# Review of a minibinder against a phosphoglycolate phosphatase-like protein

The starting design was a helical minibinder of 84 residues that laid its third helix across the target, with support from its second helix and the loop between them. The target was a Parvibaculaceae protein, or possibly one domain of it, annotated as similar to phosphoglycolate phosphatase and clustered with ribosomal large subunit pseudouridine synthase C.

Target sequence: MSLSFIVFDCDGTLVDSQHAITSAMVQAFEAHGHAPPSHHDILSVVGISLEPAIARLMPDHGAHVHGTLAETYKDVFSGMRASGDIGEYLYDGAHDAVTRLAGTEALLGVATGKSRRGAENVLKEHGLRDHFISVRTADDGPGKPHPHMLNLAMRDVGADPHETIMIGDTSYDMEMARAAGAGAVGVSWGYHTVDVLKQTGAHVVIDDFSALDHALAHVRRMMHEGKS

Starting binder sequence: MTPIEEMEELLKADKEYFKLYKEAKDKEEKEKLVEILENIYAKFMDIANEYADDPKIKERRDKLVREMAREMIKVQKERMKSKQ

Here is the predicted structure of the unmutated complex.
């Protein structure tokens, strides 16, 4: 009997953290005397590992500067969490979609550019952690769009790529899924545009979690027909 | 014990403790049994991951991982009933 393995991104897919991310990034740039990037540019790099993300925002500076900014970003983000108002809220329908899928024969996982601590904290805070049998993060090695994170998630449950569908909001999620040979569902409400998601390999893009189950069935059939 | 035999033993233990979890009525006992089940799964996956690239046992290892994952779905579904 085949498996159904459904892997979610966190930021921009399950959790709306744009204000927390942009606030922490702006503060990190300003703390070191740099003009902060636009809100749009900051969100465009969400999903990959922190230091590479900063490198894309500051291509004219070296790894030492990127590392220093990354440390300040982490300190700011930790301070926001310690104050109890981190501003990481579930998107509409996210809780219901995860809970509904957990009630089926599907296995659920997370593949996120967050640290392990950050991912565990946000999933626990929203009562979702127990639904995910696999949580893979930036701490597990090469980050998105490299397929490593998704490959590890598949190993956790013994799933083949053709049994696996990644759900995400960025080109990094789509590229990771396709490089791993998995299905790719884009969501339109996150940080990258629908056109970008399609261009980078999304099999379908949905506008609402209510469409997720239909999209999963559709992608699964596309992957089966492509392999037969 | 071989890695495969160790994984098989842990899978057996998981099924036995899950049966106890379903039968338990006391909340504190259920919470302790969940902790045991999580520890069994963690140990099982430590072994499975250590040998993930061993071509001699890959097919058997993958089959056991899939079976354990299906058992943990049953645990998750039963835990959802208990939280209602």
């Amino acid at each position: 009997m085949s498996l159904s393995f459904i892997v979610f991104d966190c930021d921009g897919t399950l959790v709306d953290s744009q204000h927390a991310i942009t606030s922490a990034m702006v503060q990190a740039f300003e703390a070191h005397g740099h003009a902060p990037p636009s809100h749009h540019d900051i969100l465009s790099v969400v999903g990959i590992s922190l230091e590479p993300a900063i490198a894309r925002l500051m291509p004219d500076h070296g790894a030492h500067v990127h590392g220093t900014l990354a440390e300040t970003y982490k300190d700011v983000f930790s301070g926001m969490r310690a104050s109890g108002d981190i501003g990481e809220y579930l998107y509409d329908g996210a809780h219901d979609a995860v809970t509904r899928l957990a009630g089926t024969e599907a296995l659920l996982g997370v593949a996120t550019g967050k640290s392990r601590r950050g991912a565990e904290n946000v999933l626990k805070e929203h009562g979702l952690r127990d639904h995910f049998i696999s949580v893979r993060t930036a701490d597990d090695g090469p980050g998105k769009p490299h397929p490593h994170m998704l490959n590890l998630a598949m190993r956790d449950v013994g799933a083949d790529p053709h049994e696996t569908i990644m759900i995400g909001d960025t080109s990094y999620d789509m590229e990771m899924a396709r490089a791993a040979g998995a299905g790719a569902v884009g969501v339109s409400w996150g940080y990258h545009t629908v056109d970008v998601l399609k261009q980078t390999g999304a099999h379908v893009v949905i506008d609402d979690f209510s469409a997720l189950d239909h999209a999963l069935a559709h992608v699964r059939r596309m992957m089966h027909e492509g392999k037969s | 014990m071989t890695p495969i035999e160790e994984m098989e033993e842990l899978l057996k233990a998981d099924k036995e403790y899950f049966k106890l979890y379903k039968e338990a009525k006391d909340k504190e006992e259920k919470e302790k049994l969940v902790e045991i089940l999580e520890n069994i799964y963690a140990k099982f996956m430590d072994i499975a991951n250590e040998y993930a690239d061993d071509p001699k046992i890959k097919e058997r290892r993958d089959k056991l991982v899939r079976e354990m994952a299906r058992e943990m779905i049953k645990v998750q579904k039963e835990r959802m009933k208990s939280k209602q």

Along helix 3, binder Val65, Ala69 and Ile73 covered a patch around target Leu107 and Val157. Binder Arg66 and Arg70 met the target's N-terminus, and Arg66 also paired with target Glu163. Alongside, binder Tyr41, Met45 and Asp53 contacted target Ile133, Asp156 and Arg155, respectively.

Nothing here was measured: the structures and binding effects are a prediction model's presumably reasonable guesses. Each design was made from, and compared with, the best one so far, called the reference.

## Helix 2 and the middle of helix 3

The replacement p.Glu29Ala removed a helix 2 charge that had no stable contact with the target. It was predicted to be neutral and was not kept. Alanine made no contact either, although binder Arg66 gained a salt bridge to target Asp160.

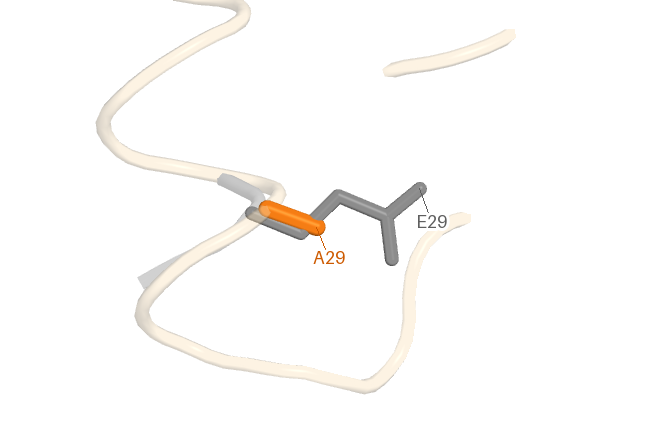
The p.Glu29Ala site, with the old binder laid onto the new pose, the old side chain gray and the new orange; target residues, blue in other close-ups, are too distant to appear. The close-ups each come from a single predicted structure, whose polar contacts are dashed; the description keeps to bonds found in a majority of the models.

In p.Ala69Lys, a long, charged side chain replaced the helix 3 alanine resting on target Leu107 and Val157. By the model, this design was far less likely to bind. It had no reliable placement, probably because lysine crowded a close, nonpolar contact.

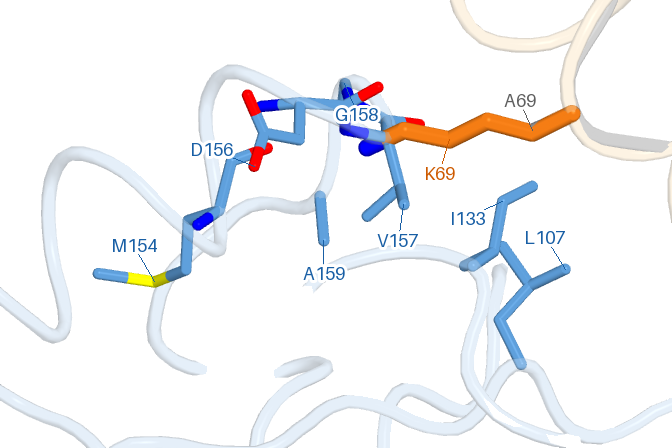
The p.Ala69Lys variant laid onto the earlier pose, with target Leu107, Ile133 and Val157.

The charge reversal p.Arg61Glu altered a helix 3 residue that grazed target Arg155. It was predicted to be deleterious. Glutamate formed no lasting contact despite its complementary charge, while binder Arg70 gained bonds to target Glu105. Reach may have mattered more than charge at position 61.

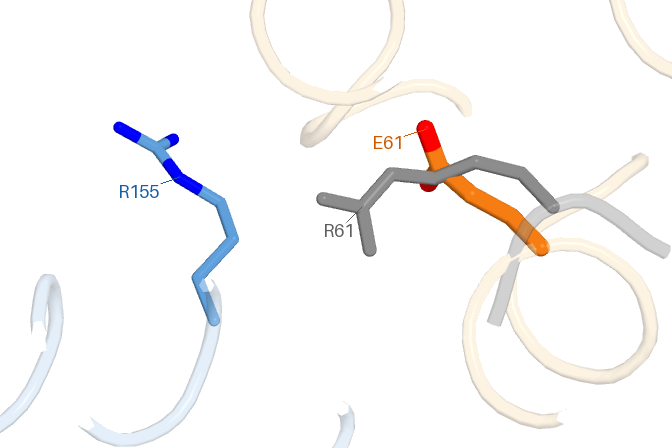
The p.Arg61Glu replacement beside target Arg155.

The design p.Asn49Asp/p.Ala69Lys/p.Met72Gln changed the alanine over target Leu107 and Val157 and two marginal contacts: binder Asn49 near target Arg136 and Asp156, and binder Met72 near target Ile133. The model rated it much less likely to bind and could not dock it with confidence. The lysine had done as much alone, so the other replacements could not be judged.

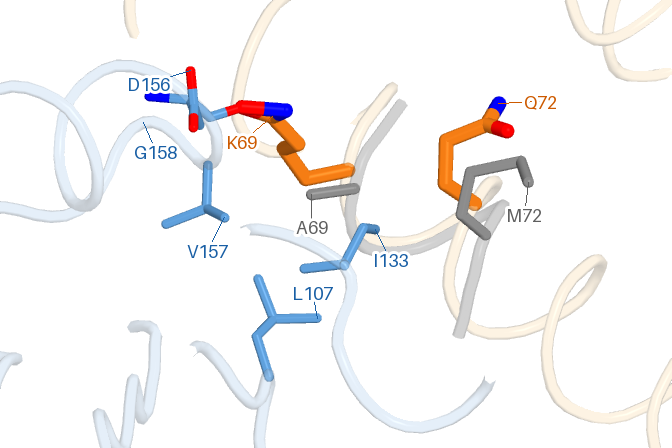
The p.Ala69Lys/p.Met72Gln replacements with target Leu107, Ile133 and Val157.

In p.Met45Phe/p.Asn49Asp/p.Arg66Lys, two helix 2 residues beside target Asp156 changed along with the arginine that engaged target Leu3, Gly158 and Glu163. The combination was predicted to be strongly deleterious. No dependable arrangement emerged. Added bulk or negative charge near target Asp156 could have contributed, as could losing arginine's hydrogen bonding.

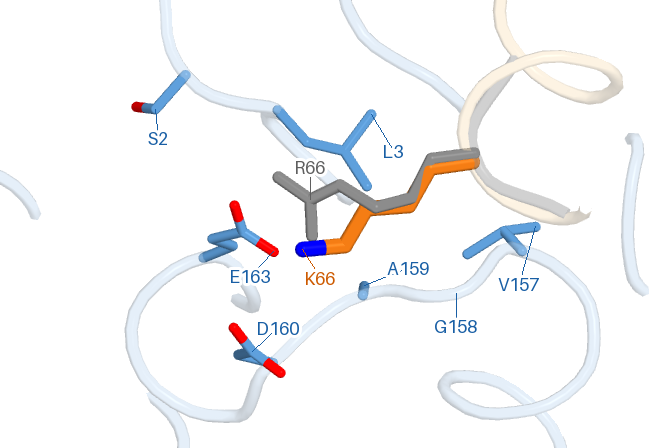
The p.Arg66Lys replacement with target Leu3, Gly158, Asp160 and Glu163.

## The C-terminal part of helix 3

The replacement p.Met72Tyr put an aromatic ring where methionine had brushed target Ile133. It was predicted to be beneficial and became the reference. Tyrosine packed against that isoleucine, and binder Arg61 gained a hydrogen bond to the backbone of target Arg155. The broad, rigid ring probably covered the nonpolar surface better.

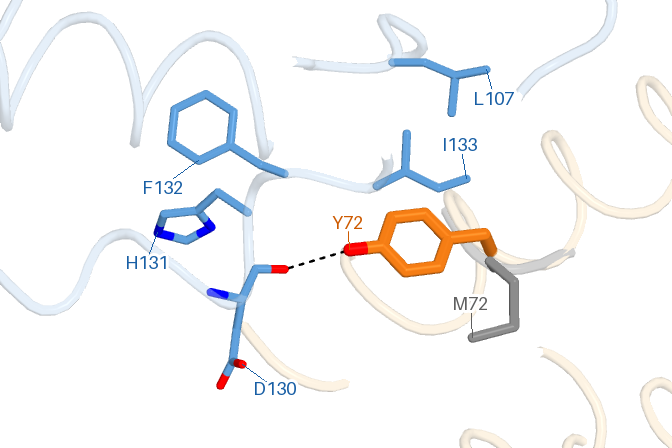
The p.Met72Tyr replacement with target Leu107, Asp130 and Ile133.

With p.Gln76Arg, a glutamine in faint contact with target Asp130 became longer and positively charged. This design was more likely to bind, by the model, and was carried forward. Arginine lay against target Ala102 and hydrogen-bonded to the backbone of target Ala102, Thr104 and Ala106. Its guanidinium group plausibly suited the carbonyls exposed where a target helix gave way to a loop.

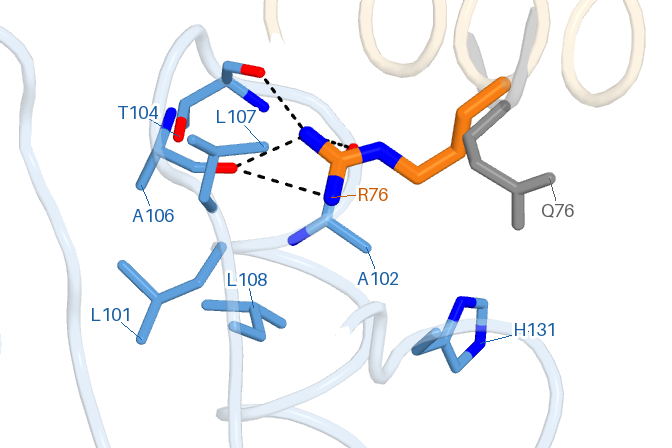
The p.Gln76Arg replacement with target Ala102, Thr104 and Ala106.

The design p.Pro55Glu/p.Lys77Leu/p.Met80Leu changed a loop proline without steady target contact, a lysine paired with target Glu105, and a methionine lying on target Ala102 and Gly103. The predicted benefit was large, and all three replacements entered the reference. Binder Leu77 traded the salt bridge for packing against target Gly103 and Thr104, while binder Leu80 made only light contact and Glu55 none. A better nonpolar fit at position 77 was one possible cause, but no replacement was tested alone.

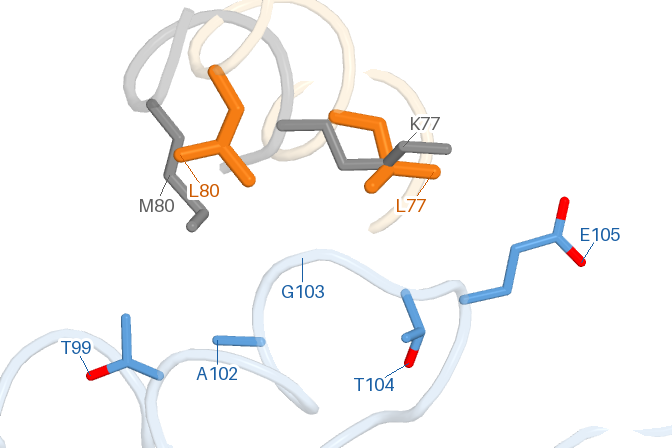
The p.Lys77Leu/p.Met80Leu replacements with target Ala102, Gly103, Thr104 and Glu105.

## The length of the helix 3 contact face

The design p.Ala69Arg/p.Ile73Leu/p.Leu77Thr altered successive helical turns, which had touched target Val157, target Glu105 and Leu107, and target Gly103 and Thr104. Binding became far less likely, by the model. Binder Arg69 reached target Leu3, Leu107, Gly158 and Glu163, and the leucine at 73 kept isoleucine's partners. However, binder Thr77 made no steady contact and Asp53 lost its salt bridge, suggesting that the new contacts came at the expense of the overall fit.

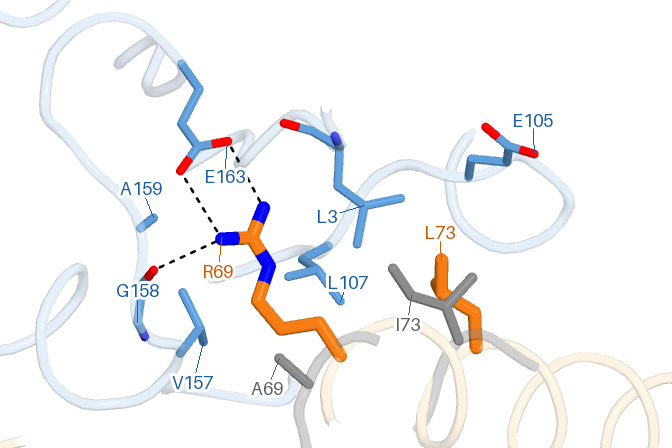
The p.Ala69Arg/p.Ile73Leu replacements with target Leu3, Leu107, Val157 and Glu163.

In p.Tyr41Met/p.Arg66Tyr/p.Arg70Met, the binder exchanged the helix 2 tyrosine on target Ile133 and both arginines bonded to the backbone of target Met1. The prediction was strongly deleterious, with no trustworthy pose. Losing those polar groups, including the partner for target Glu163, was a likely cause, though the tyrosine's share remained unknown.

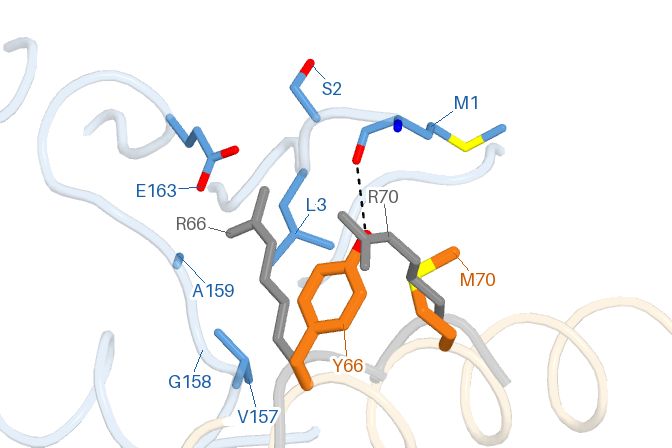
The p.Arg66Tyr/p.Arg70Met replacements with target Met1, Leu3, Gly158 and Glu163.

The replacement p.Leu77Phe enlarged the side chain lying against target Gly103 and Thr104. The model found this design much less likely to bind. Phenylalanine only skimmed the glycine, which suggested that shape mattered here as well as hydrophobicity.

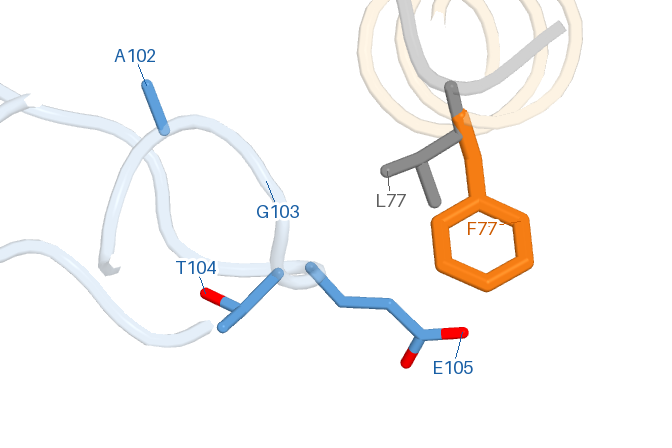
The p.Leu77Phe replacement with target Gly103 and Thr104.

The design p.Arg66Glu/p.Leu77Phe/p.Leu80Phe reversed the charge facing target Glu163 and enlarged both leucines near target Gly103. It was predicted to be highly deleterious, and its placement was uncertain. Repulsion from target Asp160 and Glu163 was plausible, but phenylalanine at 77 had already been very costly by itself.

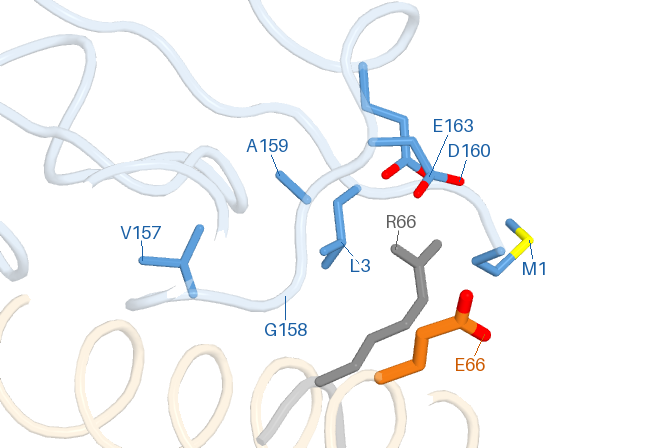
The p.Arg66Glu replacement with target Leu3, Asp160 and Glu163.

On its own, p.Arg66Lys preserved the charge of an arginine that paired with target Glu163 and hydrogen-bonded to the backbone of target Met1 and Gly158. The design was less likely to bind, by the model. Lysine kept the packing and formed salt bridges to target Asp160 and Glu163, but lost the backbone bonds. Charge alone apparently could not substitute for them.

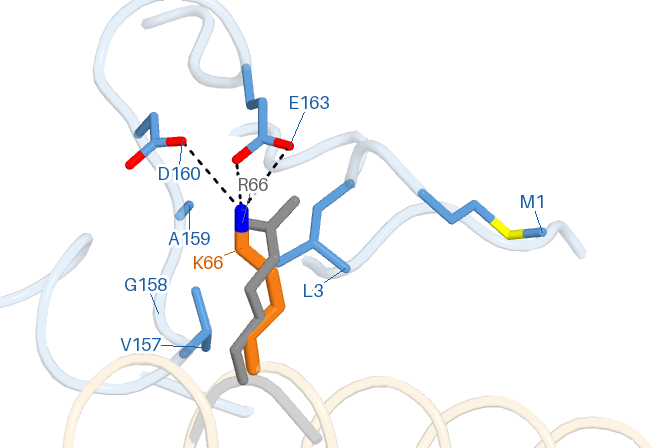
The p.Arg66Lys replacement with target Met1, Gly158, Asp160 and Glu163.

In p.Val65Tyr, a large ring replaced the compact valine seated on target Val157. A strongly deleterious effect was predicted. The model settled on no convincing pose, probably because tyrosine needed more room than this site offered.

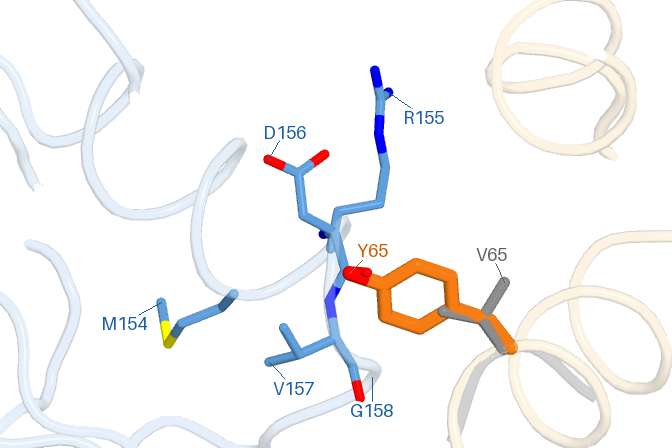
The p.Val65Tyr variant laid onto the earlier pose, with target Arg155, Val157 and Gly158.

The replacement p.Arg76Leu removed the group bonded to the backbone of target Ala102, Thr104 and Ala106. By the model, it made binding far less likely. Leucine merely brushed target Asp130, and binder Arg70 let go of target Met1. New contacts from binder Leu80 and Lys83 to target His131 and Asp130 did not appear to compensate, supporting an anchoring role for the arginine at 76.

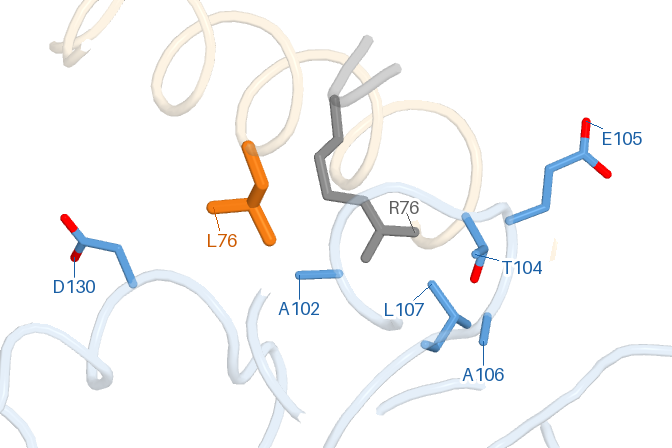
The p.Arg76Leu replacement with target Ala102, Thr104, Ala106 and Asp130.

With p.Arg61Asn, the binder shortened an arginine that lay against target Arg155 despite their like charges. This was predicted to be very deleterious. Asparagine made no stable contact, and the binder sat differently. As with glutamate earlier, lost reach may have mattered, although the contacts did not fully explain so large an effect.

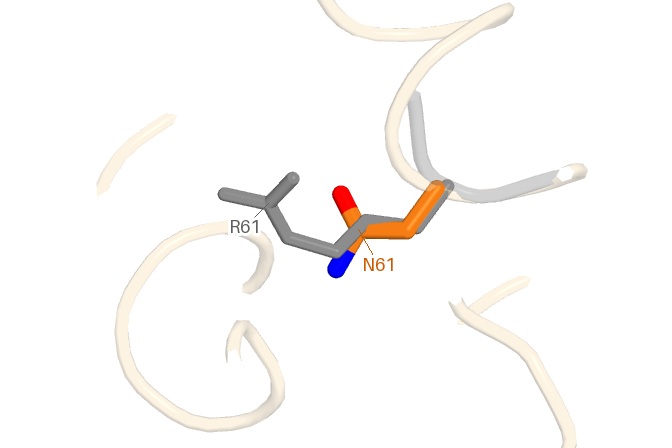
The p.Arg61Asn site, with the old binder laid onto the new pose and no target residue near enough to draw.

The replacement p.Ile73Phe introduced a ring where isoleucine had rested on target Glu105 and Leu107. The design was much less likely to bind, according to the model. Phenylalanine contacted target Ala102, Leu107 and His131, but binder Tyr72 lost target Leu107, and binder Arg76 and Leu77 both lost target Thr104. The ring seemed to displace its neighbours.

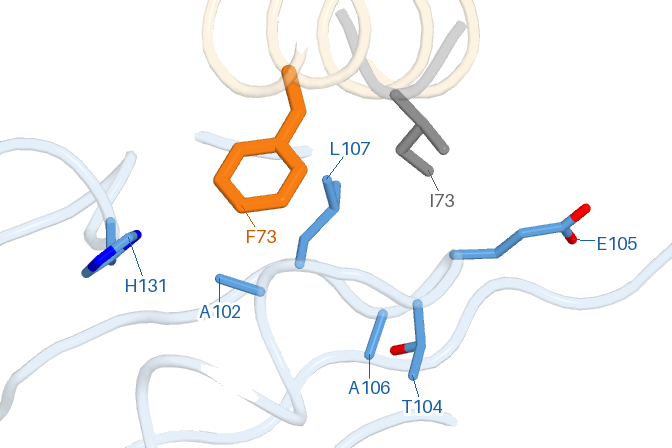
The p.Ile73Phe replacement with target Ala102, Thr104, Leu107 and His131.

## The whole interface

The best design carried p.Pro55Glu/p.Met72Tyr/p.Gln76Arg/p.Lys77Leu/p.Met80Leu. By the model, it was far more likely to bind than the starting design, and its interface was predicted with confidence.

Final binder sequence: MTPIEEMEELLKADKEYFKLYKEAKDKEEKEKLVEILENIYAKFMDIANEYADDEKIKERRDKLVREMAREYIKVRLERLKSKQ

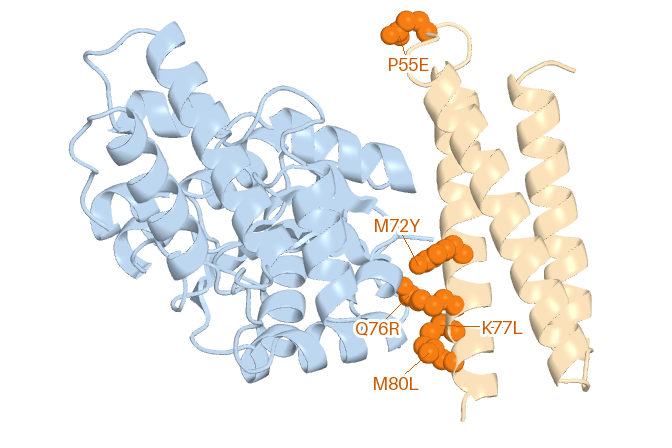
The final complex, with the target pale blue, the binder pale orange and side chains that differ from the start as orange spheres.

The predictions favored a helix held to exposed target backbone by arginines at binder positions 66 and 76, with the former also pairing with target Glu163. Over target Val157 and Leu107, they favored compact nonpolar binder residues (Val65, Ala69 and Ile73), with an aromatic Tyr72 beside them reaching target Ile133. Arginine was preferred at position 61, and leucine over phenylalanine at 77. Binder Tyr41, Met45, Asp53 and Arg70 supplied further contacts, but none was tested alone. The changes to avoid, by the model, were large rings at 65, 73 or 77, a long charged side chain at 69, and giving up arginine at 61, 66 or 76.